User: The target is an acyl-CoA thioesterase from a Flavobacteriales bacterium: MIDRSNDSMEKTGRHTLVVPIRFADIDGLNHVNNAVYLTYIESARIKYFNEVIGESIDWNKKGIILASASINFKVPVELADEEVIVSTWCSNIGTKSFELSYSIVNSKTKAIAAEASTTMVCFNYSEKRTIEMPELWKEKIKSYEQS

The starting antibody Fv, with heavy (HC) and light (LC) chains each numbered sequentially, is: VH: QVQLPESGPRLVKPSETLSLTCSVSGESITNGLSRWTWIRQHPGKGLEWIGNIYSDGVTYYSPSLKTRLTISIDTSKNQFYLRLNSATAADTAVYYCARRDLPRDDDIGYADFFDVWGQGTTVTVSS VL: DIVMTQSPLSLPVTPGEPASISCRSSQSLQASDGYNWLDWYLQKPGQSPQLLIYLASKRFSGVPDRFSGSGSGTYFTLKISRVEAEDVGVYYCMQTLQRPYTFGQGTKVEIK

Structure prediction before any mutation:
């Protein structure tokens, strides 16, 4: 047994969410449909935001837009695997944007099933304009990621 | 410390609905690594997994109970519930709520086990 | 459903001596990476079950090292190297490889 698991876990970030695999997630080849992985990372992103930044924020004035997403599929996941573990971390902070990175791990085999990133743009929905990333968000994210 | 006290009526008449509450203390029921579970123990017999609910409301049920079973969650009360319709004498058991947890483990990445159990509540189905 | 079969169902023991409990599954509990999804629980008299061993061989935090688990695939063993009076109760194996998760019938360990 080689020590690979420690190296891969060091790269997956701290925030984690267990996501159940639903029967409807499975395509005709008995694999989780590629598009469904985006819903797993969305669930994880929402949880990350609520737990790291918190829920007292006026999202109409200090919200986010998903500007881009990329995902690299590595190992298929099947219904019998039951759950995936999604790790989420902030990999870059810009002026009006930030990048979240994701690792999706098969709960049974511990293999990395997919890796993803999303670019989030900070946005004021009431005024319909981009905004600078709130300093409080930066502070909470940095504190969470360093702890 | 996480605790999972069960509550509900101890006597249920046949054909009525068995209803139980698990009150979660010491942790938010919305914790994304916890799967909230009902397990029962029949008199003089072993343990039976009934089903579980995730914090987002997704449920999985034992096939033998699926047609009569509802597990639900109320995040504002930090509680989850068991409802078993059309009770029969075969449903007489001690009912436990349990937490299935997924803590980090330095050796294997993540462990996965039932680490916290309620004290159990006895439900008798009898006329 | 995966059927879990324990042996023996009753195990009278003398304090200070070893004890061994076996658990068989109707199909392999080994995932493709080699991990076996088999746990052991102890239910002491009047108490709720408590975790002893997970993934066939890993000891849960705070569990004495006289408890050890071993096995792979369809056959698993829990050993107590020197039984103590506080070890009495019913021992259960449980598989969590696939739903519905299932338990063995239990092994009642009691002092002779």
């Amino acid at each position: 047994m080689i020590d690979r698991s420690n190296d891969s876990m060091e790269k997956t970030g701290r925030h984690t969410l267990v996501v159940p695999i639903r029967f409807a997630d499975i395509d005709g080849l008995n694999h989780v449909n590629n598009a469904v992985y985006l819903t797993y990372i969305e669930s994880a992103r929402i949880k990350y935001f609520n737990e790291v930044i918190g829920e007292s924020i006026d999202w109409n004035k200090k919200g986010i837009i998903l500007a881009s997403a990329s995902i690299n599929f590595k190992v298929p996941v099947e219904l019998a695997d039951e759950e995936v573990i999604v790790s989420t971390w902030c990999s870059n902070i810009g002026t009006k944007s930030f990048e979240l990175s994701y690792s999706i791990v098969n709960s049974k085999t511990k293999a990395i099933a997919a890796e993803a990133s999303t670019t989030m743009v900070c946005f004021n929905y009431s005024e319909k304009r981009t905004i600078e990333m709130p300093e409080l968000w930066k502070e909470k994210i940095k504190s969470y990621e360093q702890s | 410390q996480v605790q999972l006290p069960e509550s509900g009526p101890r006597l249920v008449k046949p054909s009525e609905t068995l209803s139980l509450t698990c009150s979660v203390s010491g942790e938010s029921i919305t914790n994304g690594l916890s799967r909230w579970t009902w397990i029962r123990q029949h008199p003089g017999k072993g343990l039976e997994w009934i089903g579980n609910i995730y914090s987002d409301g997704v449920t999985y049920y034992s096939p033998s109970l699926k047609t009569r079973l509802t597990i639900s969650i109320d995040t504002s009360k930090n509680q989850f519930y068991l409802r078993l319709n059309s009770a029969t004498a075969a449903d007489t058991a001690v009912y436990y709520c349990a937490r299935r947890d997924l803590p980090r483990d330095d050796d294997i990445g993540y462990a996965d086990f039932f680490d916290v159990w309620g004290q159990g509540t006895t439900v008798t189905v009898s006329s | 459903d995966i059927v879990m079969t324990q042996s023996p169902l009753s195990l009278p023991v003398t304090p200070g001596e070893p004890a061994s409990i076996s658990c068989r599954s109707s199909q392999s509990l080994q995932a493709s990476d080699g991990y076996n999804w088999l746990d052991w629980y102890l239910q002491k008299p009047g108490q709720s079950p408590q975790l002893l061993i997970y993934l066939a061989s890993k000891r849960f935090s705070g569990v004495p090292d006289r408890f050890s688990g071993s096995g792979s695939g369809t056959y698993f063993t829990l050993k107590i190297s020197r039984v103590e009076a506080e070890d009495v109760g019913v021992y259960y194996c449980m598989q969590t490889l696939q739903r519905p998760y299932t338990f063995g019938q239990g092994t009642k360990v009691e002092i002779k």

Model: All structures and binding effects here are computational predictions, not experimental measurements.

User: Does binding survive HC threonine 30 to aspartate, tyrosine 54 to valine and tyrosine 110 to valine, with LC tryptophan 37 to leucine?

Model: No, it is predicted to weaken greatly, and the mutant cannot be placed reliably. In the parent sequence, HC Tyr54 hydrogen-bonds to target Glu83, HC Tyr110 covers target Thr16 and Ile85, and LC Trp37 meets target Ser107 and Lys108. Smaller side chains plausibly leave gaps, though no single substitution can be blamed.

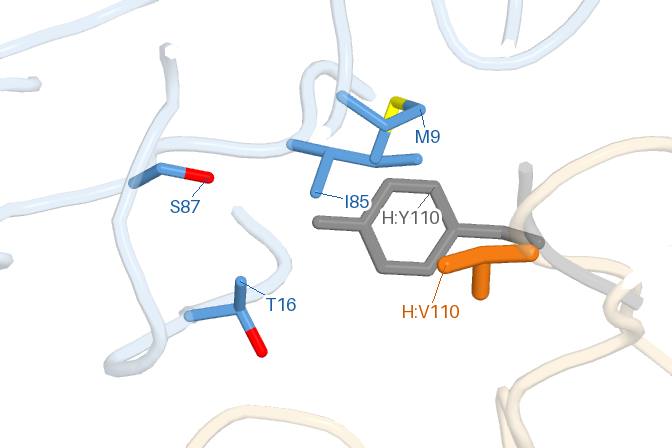
HC tyrosine 110 to valine, overlaid on the parent pose near target Thr16, Ile85 and Ser87, with the old side chain gray, the new orange and target residues blue. Only one of the repeated predictions is pictured each time, with dashes for its possible hydrogen bonds; the description keeps to bonds found in a majority of the models.

User: After HC threonine 30 to proline, how well is this binder predicted to bind?

Model: Probably less well than before. The backbone hydrogen bond to target Lys47 persists, and the small shifts elsewhere explain little. Proline may constrain the loop unfavorably.

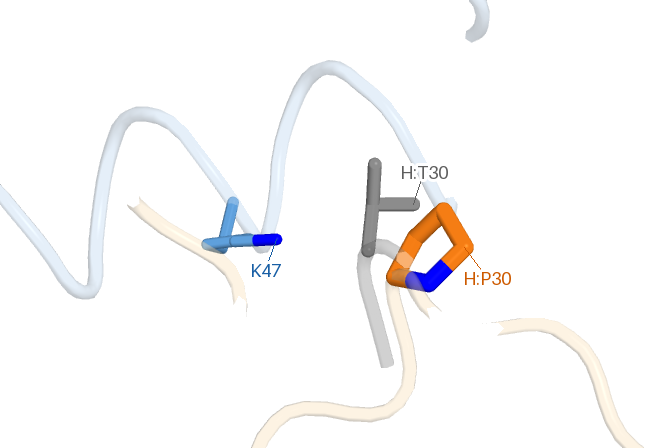
HC threonine 30 to proline, beside target Lys47.

User: Would ordering LC leucine 97 to alanine give me a better binder?

Model: No, a much worse one is predicted. Leucine only grazes target Ala80, Glu82 and Lys108, and alanine still grazes the latter two. Farther away, HC Arg104 loses its hydrogen bond to target Gly13. Leucine may support the surrounding loops.

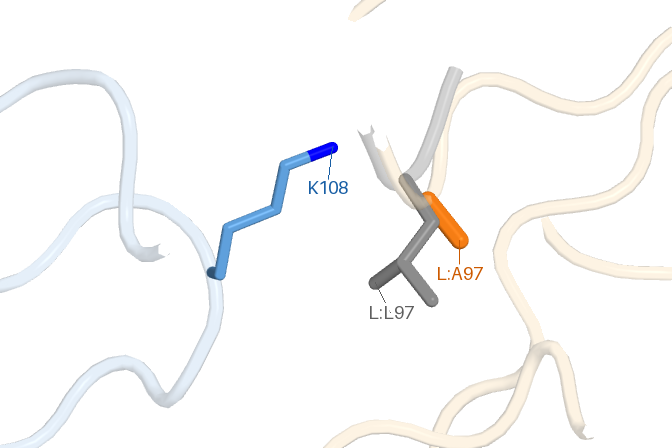
LC leucine 97 to alanine, near target Lys108.

User: Would HC valine 58 to phenylalanine, leucine 102 to glutamate and aspartate 112 to threonine, with LC tyrosine 101 to lysine, be expected to raise or lower binding?

Model: It is predicted to fall sharply, with no dependable pose. HC Leu102 normally rests against target Val18 and Ile85, a hydrophobic patch ill suited to glutamate. LC Tyr101's hydrogen bond to target Glu82 is also at stake.

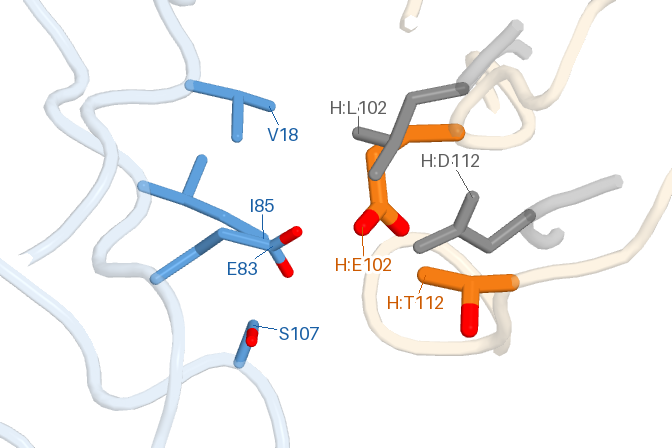
HC leucine 102 to glutamate and aspartate 112 to threonine, near target Val18, Glu83 and Ile85.

User: Does binding survive HC glycine 109 and tyrosine 110 both to isoleucine, with LC tryptophan 37 to serine and arginine 99 to methionine?

Model: No, modelled binding weakens greatly. The pose shifts, with HC Ile109 taking over target Thr16 and Ile85 while HC Ile110 moves to target Lys110. LC Met99 keeps arginine's contacts with target Glu82, but LC Ser37 makes no lasting contact. Refilling one patch apparently cannot offset the other changes.

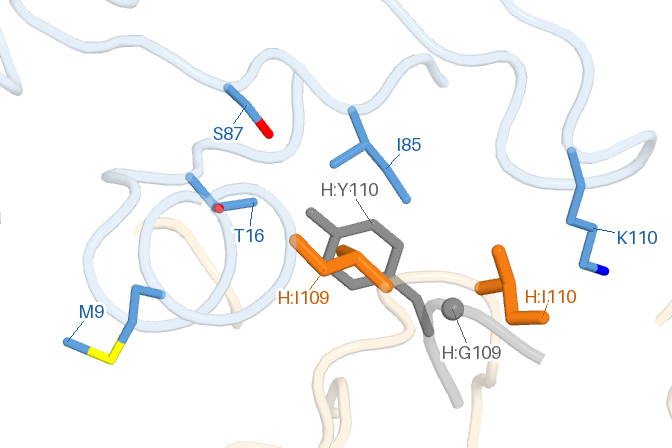
HC glycine 109 and tyrosine 110 to isoleucine, near target Thr16, Ile85 and Lys110.

User: How well is it expected to bind after HC aspartate 101 to asparagine?

Model: Probably about as well as before. Neither residue steadily touches the target, so this charge seems dispensable. The parent sequence stays unchanged.

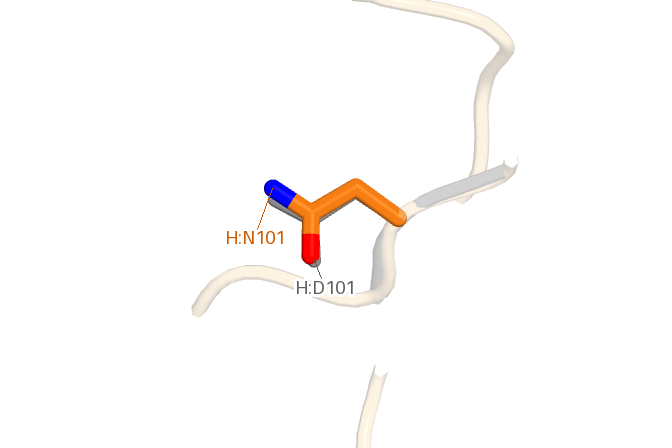
HC aspartate 101 to asparagine, with no target residue close enough to draw.

User: Would HC isoleucine 108 to glycine give me a better binder?

Model: No, a worse one is expected. Isoleucine only brushes target Lys110, yet with glycine, hydrogen bonds vanish between HC Arg104 and target Gly13, and between HC Tyr110 and target Ser87. Added flexibility may unsettle this third HC loop.

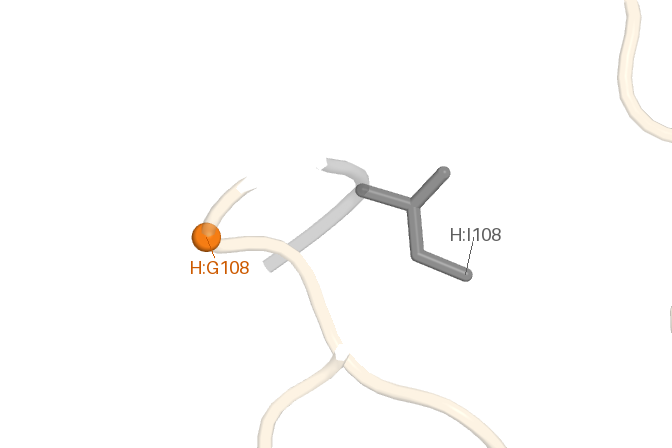
HC isoleucine 108 to glycine, with the old binder overlaid on the new pose and no target residue close enough to draw.

User: Would HC leucine 33 to tryptophan, leucine 102 to serine and isoleucine 108 to glutamate, with LC tryptophan 37 to glutamate, be predicted to raise or lower binding?

Model: Lower it greatly, most likely; no convincing complex emerges. HC Leu33 ordinarily lies against target Thr16 and Leu17, where tryptophan may be too bulky. The other substitutions replace hydrophobic side chains with polar ones, including HC Leu102 over target Val18 and Ile85.

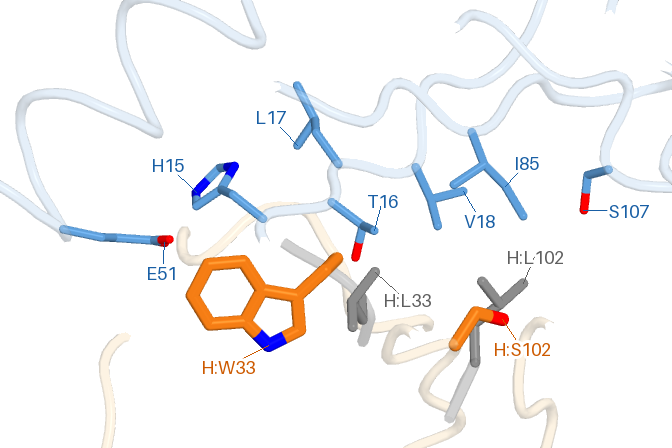
HC leucine 33 to tryptophan and leucine 102 to serine, near target Thr16, Leu17, Val18 and Ile85.

User: Does binding survive HC glycine 32 to lysine, leucine 33 to aspartate and aspartate 106 to serine, with LC leucine 97 to methionine?

Model: No, it is predicted to be far weaker, with an uncertain pose. In the parent sequence, HC Gly32 hydrogen-bonds backbone to backbone with target Val18. Lysine could crowd that close approach, while aspartate would put charge against target Leu17.

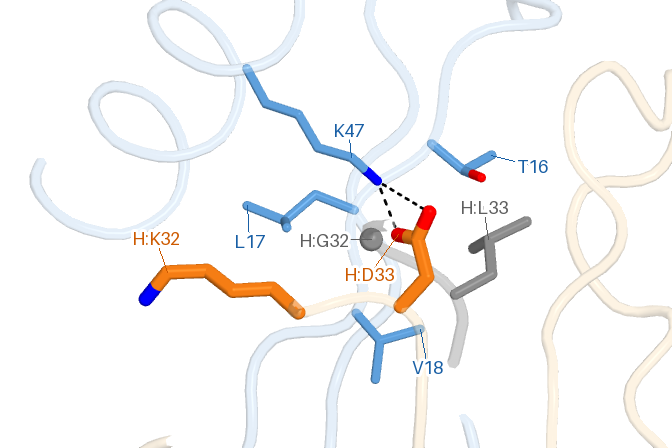
HC glycine 32 to lysine and leucine 33 to aspartate, near target Thr16, Leu17 and Val18.

User: After HC tyrosine 60 to phenylalanine, how well is it predicted to bind?

Model: Probably better than before. The ring stays against target Pro20 but gives up the hydrogen bond to target Ile21's backbone. Perhaps that bond does not repay the cost of stripping water from the hydroxyl. This mutant becomes the parent sequence.

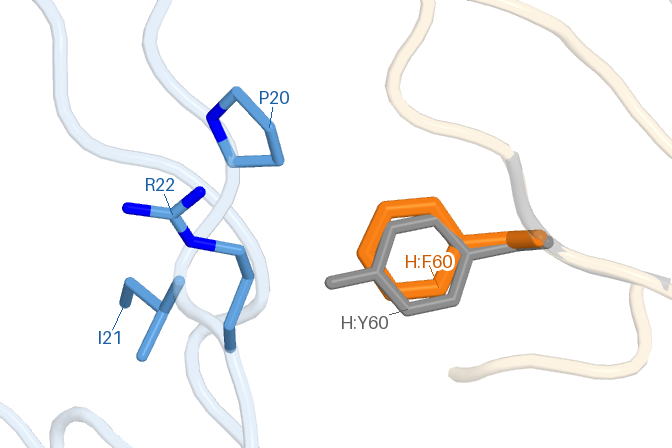
HC tyrosine 60 to phenylalanine, beside target Pro20, Ile21 and Arg22.

User: Would ordering HC aspartate 107 to lysine, with LC serine 32 to glycine, aspartate 33 to lysine and tryptophan 37 to tyrosine, give me a better binder?

Model: Yes, a better one is predicted. LC Tyr37 keeps tryptophan's contact with target Lys108 and adds hydrogen bonds to target Lys110 and the backbone of target Ser107 and Lys108. LC Gly32 and Lys33 only skim target Thr109, and HC Lys107 makes no stable contact. Tyrosine is a plausible contributor, but its effect is not isolated. All four substitutions join the parent sequence.

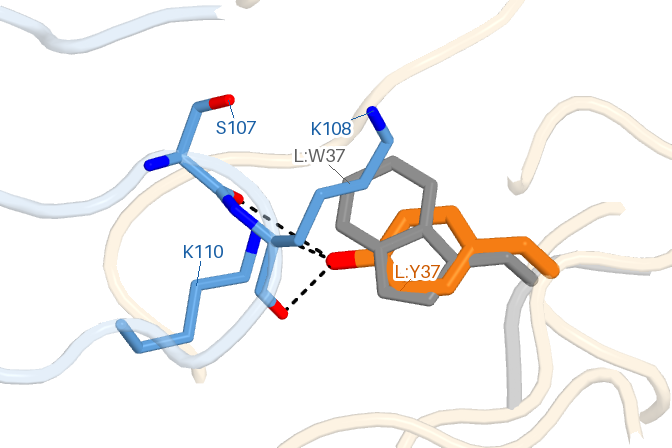
LC tryptophan 37 to tyrosine, beside target Ser107, Lys108 and Lys110.

User: Would HC proline 103 to tyrosine be expected to raise or lower binding?

Model: Neither; predicted binding stays about the same. Unlike proline, tyrosine reaches target Ile2 and Arg4, and HC Asp101 forms a salt bridge with that arginine. But the shifted pose loses HC Leu33's contact with target Leu17 and HC Arg104's bond to target Gly13. Gains and losses seem to cancel, and proline stays.

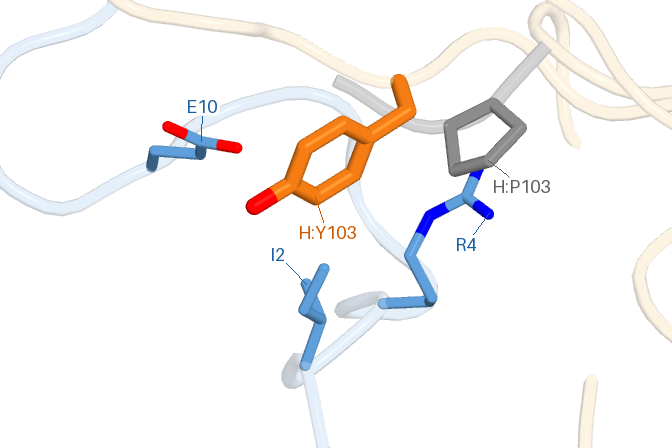
HC proline 103 to tyrosine, near target Ile2, Arg4 and Glu10.

User: Does binding survive HC glycine 32 to methionine and arginine 100 to tryptophan, with LC glycine 32 to threonine and leucine 97 to aspartate?

Model: No, it is expected to weaken severely, without a trustworthy pose. Methionine may obstruct HC Gly32's backbone pairing with target Val18. Aspartate could disturb LC Leu97's site, where the backbone now hydrogen-bonds to target Lys108.

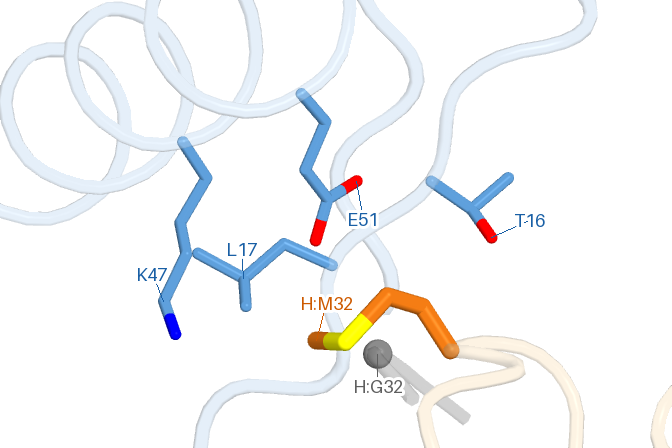
HC glycine 32 to methionine, near target Thr16, Leu17, Lys47 and Glu51.

User: How well is it expected to bind after HC arginine 35 to tyrosine, valine 58 to glutamine and tyrosine 110 to glutamate, with LC lysine 33 to threonine?

Model: Probably far less well, and its placement is unresolved. The mutant gives up HC Arg35's salt bridge to target Glu83. It also puts polar groups where HC Val58 meets target Pro20 and HC Tyr110 covers target Thr16 and Ile85.

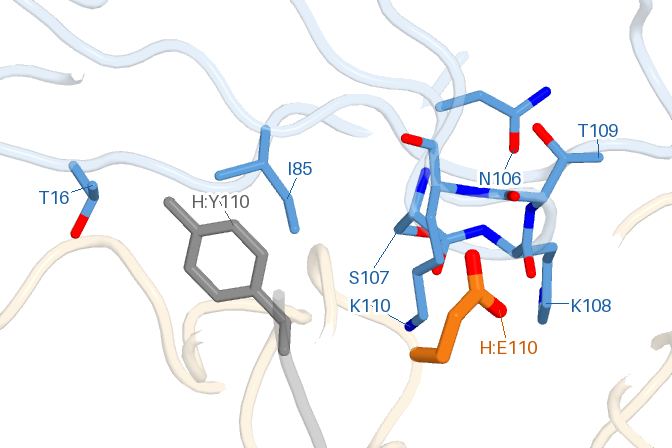
HC tyrosine 110 to glutamate, overlaid on the parent pose near target Thr16, Ile85 and Lys110.

User: Which design is best overall, and what does this target want?

Model: The best predicted binder carries HC tyrosine 60 to phenylalanine and aspartate 107 to lysine, with LC serine 32 to glycine, aspartate 33 to lysine and tryptophan 37 to tyrosine: VH: QVQLPESGPRLVKPSETLSLTCSVSGESITNGLSRWTWIRQHPGKGLEWIGNIYSDGVTFYSPSLKTRLTISIDTSKNQFYLRLNSATAADTAVYYCARRDLPRDDKIGYADFFDVWGQGTTVTVSS VL: DIVMTQSPLSLPVTPGEPASISCRSSQSLQAGKGYNYLDWYLQKPGQSPQLLIYLASKRFSGVPDRFSGSGSGTYFTLKISRVEAEDVGVYYCMQTLQRPYTFGQGTKVEIK

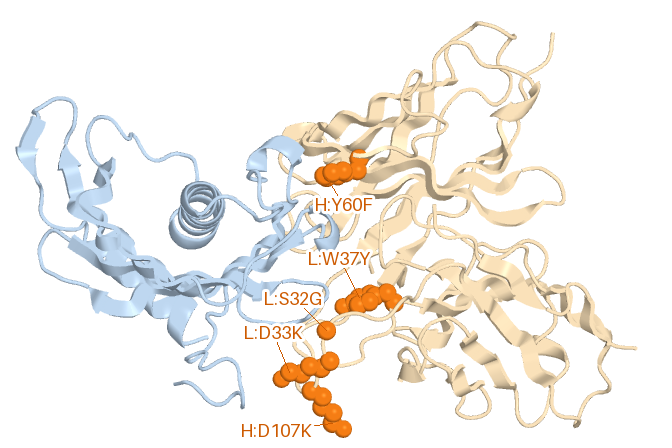
The final complex, with the target pale blue, the binder pale orange and substituted side chains as orange spheres.

The predictions favor hydrophobic cover for target Thr16, Leu17, Val18, Pro20 and Ile85, supplied by HC Leu33, Val58, Phe60, Leu102 and Tyr110, with compact HC Gly32 pairing against the target backbone. Target Glu83 takes a positive charge and a hydroxyl from HC Arg35 and Tyr54, while target Glu82 hydrogen-bonds with LC Arg99 and Tyr101. The target loop from Ser107 to Lys110 appears to suit a hydrogen-bonding aromatic, LC Tyr37. Many of these preferences rest on combined substitutions and remain inferences.

The predictions argue against replacing the contacting aromatics with non-aromatic side chains, putting charge on the hydrophobic patch, proline at HC position 30, and trimming LC Leu97 or HC Ile108, however lightly those two touch the target.